# Tuning a minibinder against HypA

The target is the hydrogenase maturation factor HypA from Suipraeoptans intestinalis.

Target sequence: MHELGIVFEIVKKLDEVVRQSGIDPSEIAEILLELGEASTIVPKYLKECWPAATDGTEFEHVEMEIQVVTATVRCKQCGKVYEYLNQGKVCPGCGSEACSIVTGREFYLKEIHLFYEEEEV

Starting binder: QQEEEEEEVVIVVEEGGKKVVIVAKARPVPKKGGNRIRIIIRLRFNLFKLLDKEGEEEEEEIKLVIAAIALVVSLIRRRRRRQ

Predicted complex (target, then binder):
Amino acid sequence: MHELGIVFEIVKKLDEVVRQSGIDPSEIAEILLELGEASTIVPKYLKECWPAATDGTEFEHVEMEIQVVTATVRCKQCGKVYEYLNQGKVCPGCGSEACSIVTGREFYLKEIHLFYEEEEV
Amino acid sequence: QQEEEEEEVVIVVEEGGKKVVIVAKARPVPKKGGNRIRIIIRLRFNLFKLLDKEGEEEEEEIKLVIAAIALVVSLIRRRRRRQ
């Protein structure tokens, strides 16, 4: 995956969602992404590419933040949940290589933060 | 009505076996020269579906997300008009 193409697609879909739901782009303060560390997407590069997709658009002011999710797996033999990248490829409890992913492949738009000015009177 | 330090609204939109759940939290943000409301819309939309999909499945999920957000926006706008 190429992070530059990813940020352009995110902005395109954000624009569609925002416009059709009645949000004015100027009301958006930030978006929060949830990104698993076992994904092929690099958080640093994604953040570095974000301005390329937003500069010169109605979303130029929108900040993008990333919440990284640790890659964890569950051992299929003993059920222990352990950190995949830090513990290697085997269960620290029983040595089995059979596991299923619990977290770490996320890529979600988790939150949209809006600011509205209250009108007086 | 939900009673926490911040107002919280849960919106569920369902159509054709698909379901979208959005949690919206509103909190006042004091500032000089006026009032500001921060709305946090928690939706957890899967971006891999958006990036890797074309056609009707993507459009159906986005329609539900849009409908749910529109309800949130409507509630915010009604609250702001209340005097």
């Amino acid at each position: 995956m190429h992070e530059l193409g990813i940020v352009f697609e995110i902005v395109k879909k954000l624009d569609e969602v925002v416009r059709q739901s009645g949000i004015d782009p100027s009301e958006i303060a930030e978006i929060l992404l949830e990104l698993g560390e076992a994904s092929t997407i690099v958080p640093k590069y994604l953040k570095e590419c974000w301005p390329a997709a937003t500069d010169g658009t109605e979303f130029e002011h929108v900040e993008m933040e990333i919440q990284v999710v640790t890659a964890t797996v569950r051992c299929k033999q003993c059920g222990k949940v352990y950190e995949y990248l830090n513990q290697g490829k085997v269960c620290p409890g029983c040595g089995s290589e059979a596991c299923s992913i619990v977290t770490g492949r996320e890529f979600y738009l988790k939150e949209i933060h809006l600011f509205y000015e209250e009108e007086e009177v | 009505q939900q009673e926490e330090e911040e107002e919280e609204v849960v919106i569920v939109v369902e159509e054709g076996g698909k379901k979208v759940v959005i949690v919206a939290k509103a909190r006042p943000v004091p500032k000089k020269g006026g009032n500001r409301i921060r709305i946090i819309i928690r939706l957890r939309f899967n971006l891999f579906k958006l990036l890797d999909k074309e056609g009707e499945e993507e459009e159906e999920e986005i329609k539900l997300v849009i409908a749910a957000i529109a309800l949130v926006v409507s509630l915010i706008r009604r609250r702001r008009r209340r005097q």

All structures and binding effects described here are predictions, and nothing has been measured.

What does p.Glu59Val do in the binder's second helix?

Result: The variant ranks level with the starting binder, which remains the working design. Neither glutamate nor valine keeps up a contact with the target here, so trading a charge for a small hydrophobic group seems to have little to act on.

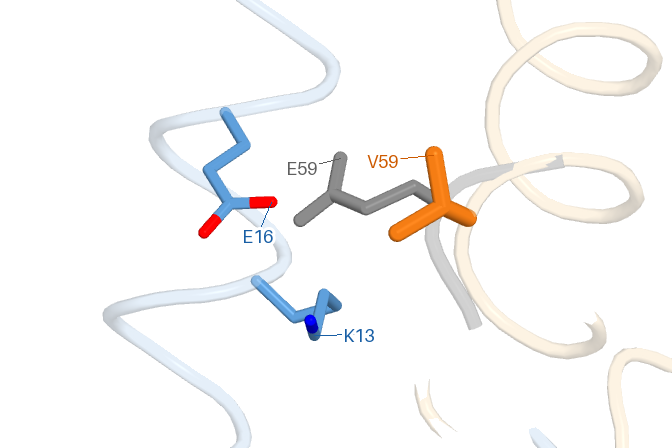
The p.Glu59Val site with target Lys13 and Glu16, showing the old side chain in gray, the new one in orange and target residues in blue. Here and below, any dashes link polar atoms that lie close in one sampled model; the description keeps to bonds found in a majority of the models.

What about p.Arg36Val in the third strand, together with p.Ile66Leu in the second helix?

Result: The pair scores below the working design and is dropped. Valine still rests against target Phe115 but cannot form arginine's salt bridge to target Glu117. Leucine keeps isoleucine's contacts with target Val17 and Gln20 while losing Ser21, perhaps because its differently branched shape fits this helix less well. Either mutation could be responsible.

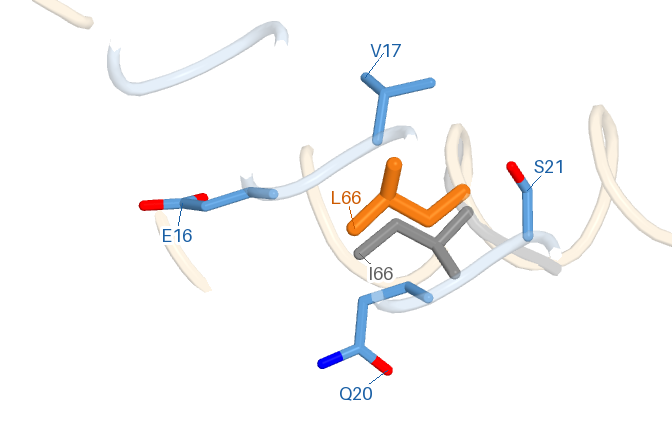
Binder p.Ile66Leu beside target Glu16, Val17, Gln20 and Ser21.

How does the second helix take p.Ala70Leu with p.Arg77Met?

Result: This variant ranks worse, and neither mutation is kept. Leucine touches target Ser21, just as alanine does. Methionine lies against target Tyr116, giving up arginine's salt bridge to target Glu27 and its hydrogen bond to the backbone of target Gly22. Binder Ile69 also loses touch with target Ser21 and Ile23. The missing polar links are a plausible cost, though the added bulk at position 70 may contribute.

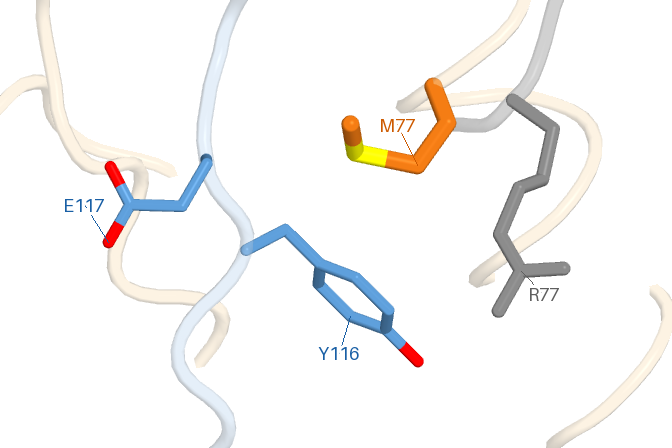
Binder p.Arg77Met near target Tyr116 and Glu117, with the old binder overlaid on the new pose.

What happens when the third strand receives p.Arg36Leu and p.Arg38Asn?

Result: The ranking hardly moves, so the working design stands. Leu36 replaces the salt bridge to target Glu117 with packing along Phe115, Tyr116 and Glu117. Asn38 gives up arginine's links to target Glu30 and His113, stays against Phe115 and hydrogen-bonds to the backbone of Leu114. Either these arginines contribute little or the new contacts make up for them.

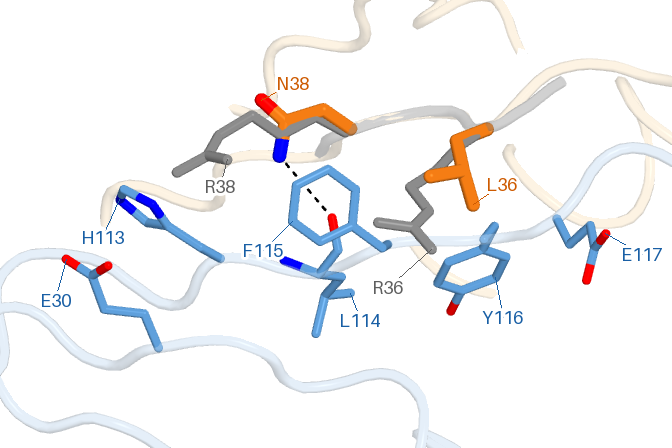
Binder p.Arg36Leu and p.Arg38Asn with target Glu30 and the stretch from His113 to Glu117.

Where do p.Leu50Ile in the first helix and p.Ile66Ala in the second leave the design?

Result: It ranks about where it was, and both are set aside. Binder residue 50 shifts from target Lys13 to Glu9 and Ile10. The short Ala66 no longer reaches target Val17 but still meets Gln20 and Ser21, which suggests that a large side chain is not essential at position 66, at least in this pairing.

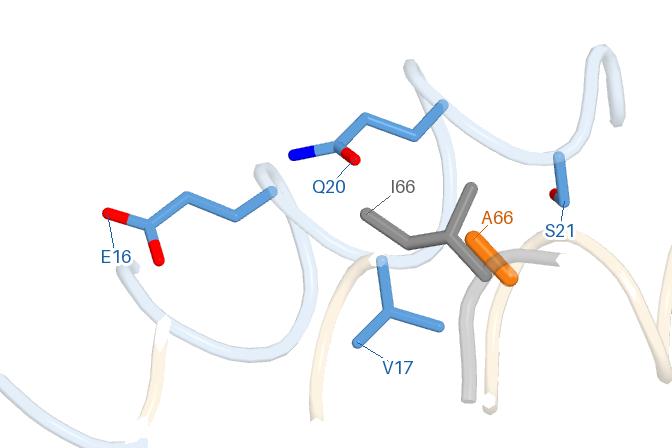
Binder p.Ile66Ala facing target Glu16, Val17, Gln20 and Ser21.

What comes of p.Ile40Thr in the third strand plus p.Phe45Leu in the following loop?

Result: The variant scores above the working design and takes its place. Threonine is branched like isoleucine and similarly suited to a strand. It keeps the packing against target Glu111 and His113 and adds a hydrogen bond to the histidine. Leu45 retains the backbone hydrogen bond to target Leu109 and also nestles against that residue, which phenylalanine does not. Either gain could explain the improvement, which comes despite losses that include binder Glu58's salt bridge to target Lys13.

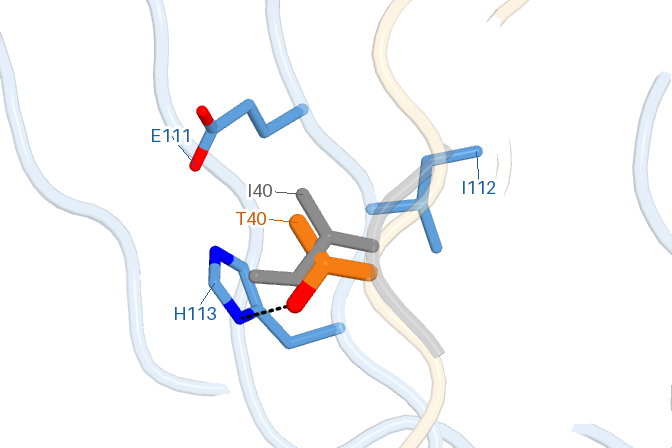
Binder p.Ile40Thr across from target Glu111, Ile112 and His113.

How do p.Arg36Asn in the third strand and p.Ile76Leu in the second helix compare with this new working design?

Result: They score much the same and are not carried forward. Arg36 now touches only target Phe115, whereas asparagine also meets target Glu117 and hydrogen-bonds to the backbone of Glu118. Neither side chain at binder position 76 has a lasting target contact. Binder Thr40 loses its hydrogen bond to target His113, so gains and losses may cancel.

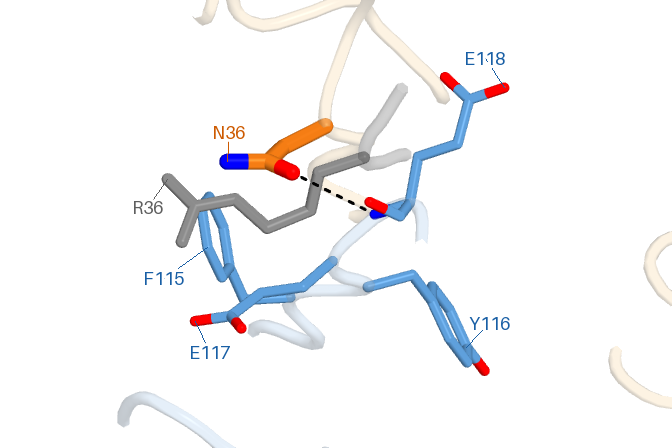
Binder p.Arg36Asn alongside target Phe115, Tyr116, Glu117 and Glu118.

What is the effect of p.Lys31Gln, in the loop before the third strand?

Result: There is no clear change in rank, and lysine stays. Its salt bridge to target Glu117 gives way to a glancing contact from the neutral glutamine, while binder Arg80 picks up a salt bridge to target Glu118. The loop's charge pair appears dispensable.

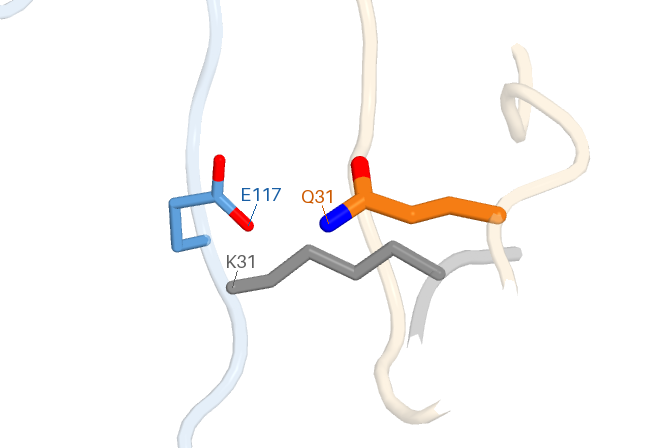
Binder p.Lys31Gln next to target Glu117.

And p.Ile37Val, within the third strand?

Result: The two designs rank about equally, leaving the working design unchanged. Valine is a carbon shorter but preserves both the backbone hydrogen bond to target Tyr116 and the packing against target Glu118. Isoleucine's extra carbon seems to add little.

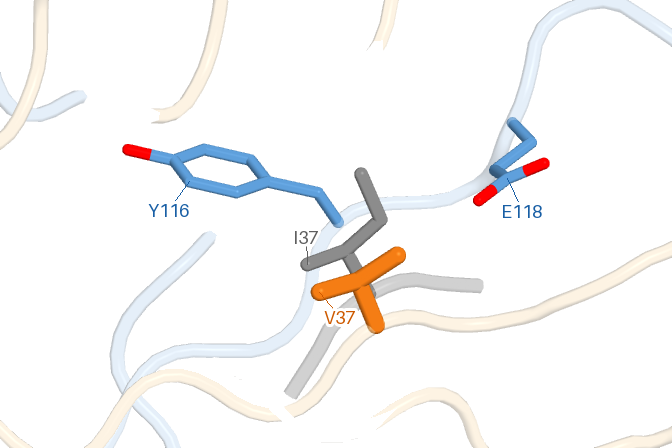
Binder p.Ile37Val with target Tyr116 and Glu118.

What if p.Ile37Val is combined with its strand neighbour p.Arg38Glu?

Result: This combination ranks better, and both mutations join the working design. Since valine alone makes no difference, the gain points to Glu38, by itself or in concert with Val37. Its own contacts do not explain why: arginine lies against target Phe115, while glutamate only grazes Leu114 and Phe115. The benefit may be indirect, as binder Val37 now packs against target Tyr116, binder Ile41 meets target Leu114, and binder Gly33 forms a backbone hydrogen bond with target Glu120. Binder Thr40's hydrogen bond to target His113 disappears.

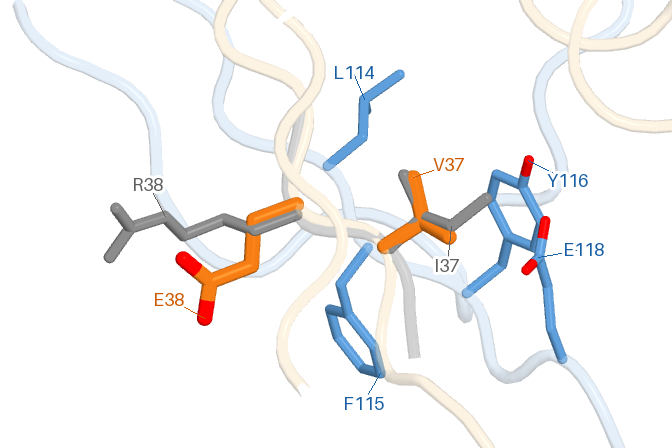
Binder p.Ile37Val and p.Arg38Glu opposite target Leu114, Phe115, Tyr116 and Glu118.

How does the design respond to p.Arg42Asp at the end of the third strand and p.Asn46Pro in the loop beyond?

Result: It ranks worse, so the pair is discarded. Arg42 forms a salt bridge with target Glu111. Aspartate finds target Lys110 instead, but also puts a negative charge close to Glu111, and that repulsion may be the cost. Proline keeps asparagine's contact with target Tyr108, although its rigid backbone could play a part too.

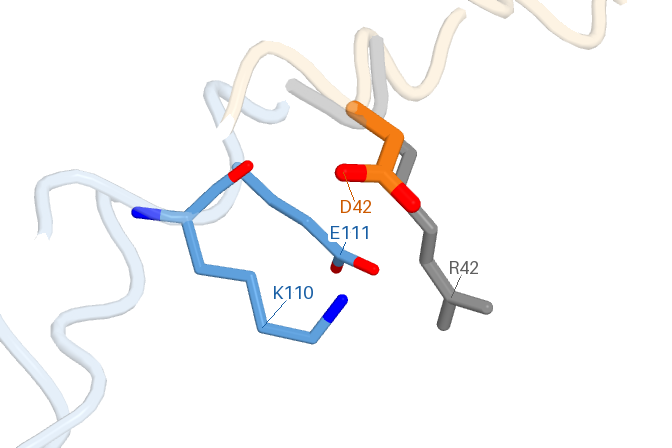
Binder p.Arg42Asp near target Lys110 and Glu111.

What follows from p.Ile39Val in the third strand and p.Val73Thr in the second helix?

Result: The outcome is roughly a tie, and neither is adopted. Val39 holds the backbone hydrogen bond to target Leu114 as its packing moves from target Tyr116 to Leu114. Threonine, close to valine in shape, still sits against target Ile23. Both changes seem conservative enough to preserve the fit.

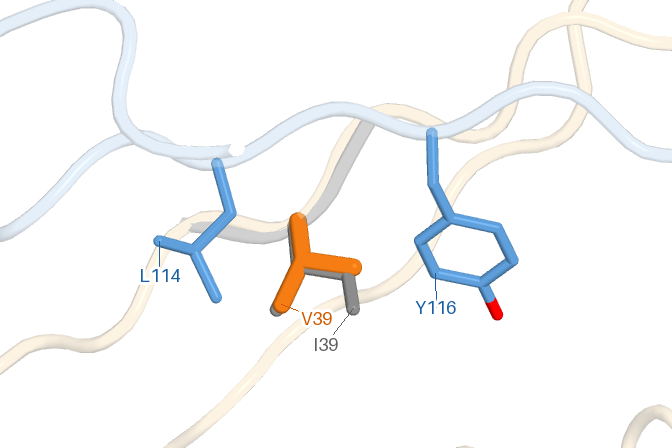
Binder p.Ile39Val beside target Leu114 and Tyr116.

What do p.Arg42Lys and p.Leu43Ala do where the third strand runs into the loop?

Result: Together they score below the working design, which is retained. Lysine remains positive and touches target Glu111, yet does not reproduce arginine's salt bridge. Alanine keeps the backbone hydrogen bond to target Lys110 but loses leucine's packing across Leu109, Lys110 and Glu111. Backbone pairing alone seems unable to replace these side chains, though the two effects cannot be separated.

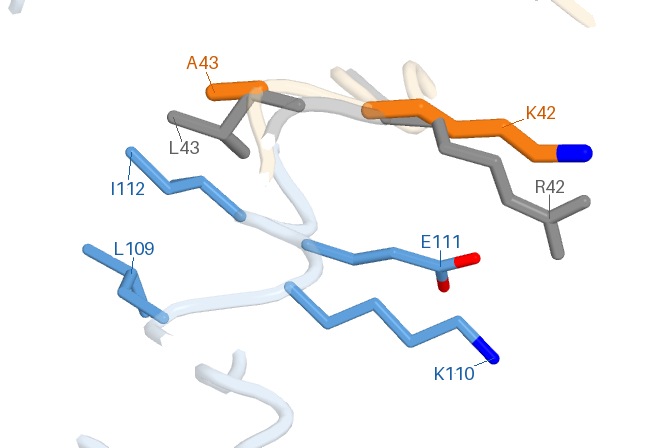
Binder p.Arg42Lys and p.Leu43Ala along target Leu109, Lys110, Glu111 and Ile112.

How about p.Val37Arg in the third strand with p.Ile69Asn in the second helix?

Result: The variant ranks far worse and is rejected. Arg37 keeps the backbone hydrogen bond to target Tyr116 and gains a salt bridge to Glu118, but stops packing against the tyrosine. Where Ile69 leans on target Ser21, asparagine only brushes Val17 and Ser21. The backbone link from binder Gly33 to target Glu120 also goes. Both mutations replace hydrophobic side chains with polar ones, which may unsettle how strand and helix sit on the target.

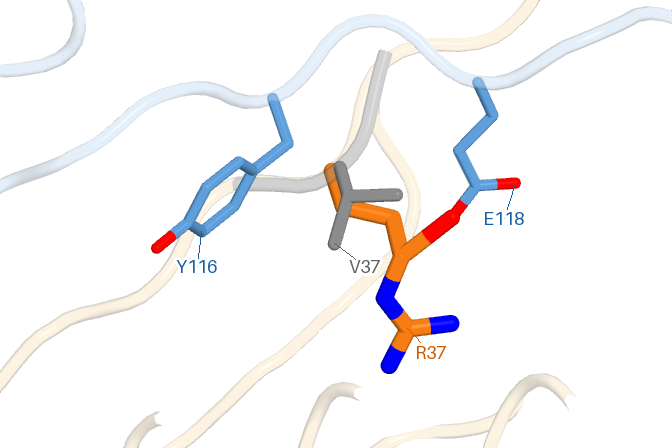
Binder p.Val37Arg with target Tyr116 and Glu118.

What does p.Ile62Phe do in the second helix?

Result: It scores above the working design and is carried forward. Isoleucine touches only target Val17, while the phenylalanine ring spreads over Lys13, Glu16 and Val17. Lysine and glutamate have hydrocarbon stems beneath their charged tips, and a broad ring probably covers these well. Binder Glu59 also gains a salt bridge to target Lys13, although it comes near the like-charged target Glu16.

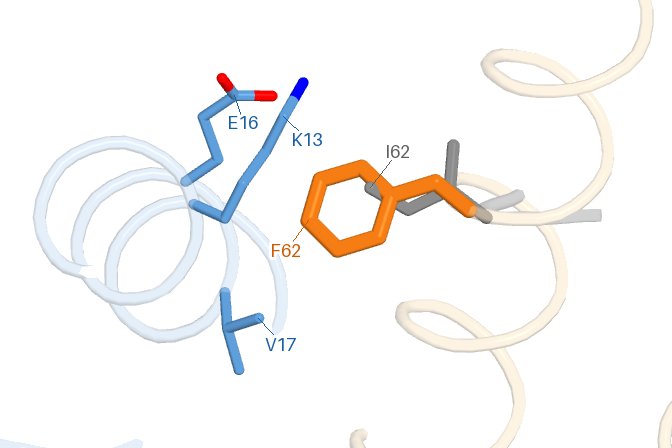
Binder p.Ile62Phe against target Lys13, Glu16 and Val17.

What about p.Lys63Arg, one residue along the same helix?

Result: The ranking is essentially unchanged, and Lys63 remains. Neither side chain makes a sustained contact with the target, and the positive charge is conserved, so the interface probably senses little difference.

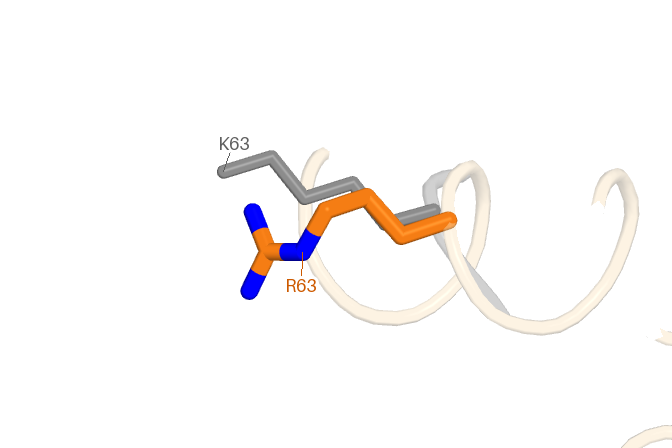
Binder p.Lys63Arg, with no target residue close enough to show.

The best design overall carries p.Ile37Val, p.Arg38Glu, p.Ile40Thr, p.Phe45Leu and p.Ile62Phe. It ranks far better than the starting binder, and its interface is predicted with confidence.

Final binder: QQEEEEEEVVIVVEEGGKKVVIVAKARPVPKKGGNRVEITIRLRLNLFKLLDKEGEEEEEEFKLVIAAIALVVSLIRRRRRRQ

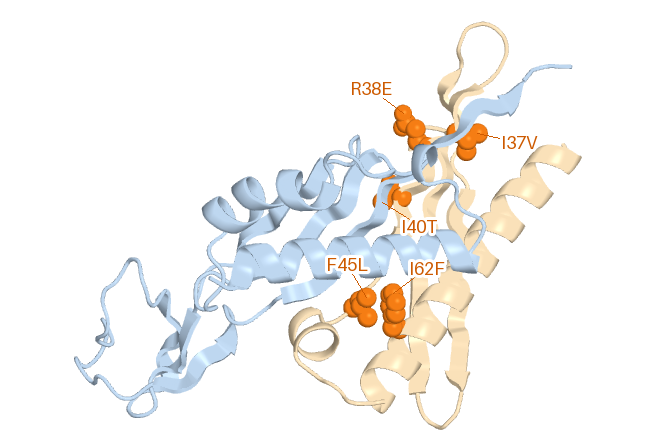
The whole final complex, with the target in pale blue, the binder in pale orange and the mutated side chains as orange spheres.

The predictions favor a binder that pairs a strand with HypA's exposed strand edge. Binder positions 35, 37, 39, 41, 43, 45 and 47 supply backbone hydrogen bonds along the target from Glu118 to Phe107. Aliphatic side chains suit most of this run: valine or isoleucine at 37 and 39, and leucine at 43 and 45, the last tested only alongside Thr40. Arginine is favored at 42, opposite target Glu111, and glutamate at 38 in the company of Val37. Binder Leu47 and Phe48 cover target Phe107, though no variant tests them.

Against the target's helical surface, the predictions favor an aromatic ring at binder position 62, spanning target Lys13, Glu16 and Val17. The best design also keeps Ile66, Ile69 and a small Ala70, with Arg77 reaching target Glu27. Binder positions 31 and 63 look more forgiving.

The changes to avoid all come from paired mutations, so each is a suspect only. They include an acid facing target Glu111, a shortened side chain at binder position 43, the loss of binder Arg77 and, above all, polar replacements at binder positions 37 and 69 together, even when a new salt bridge comes with them.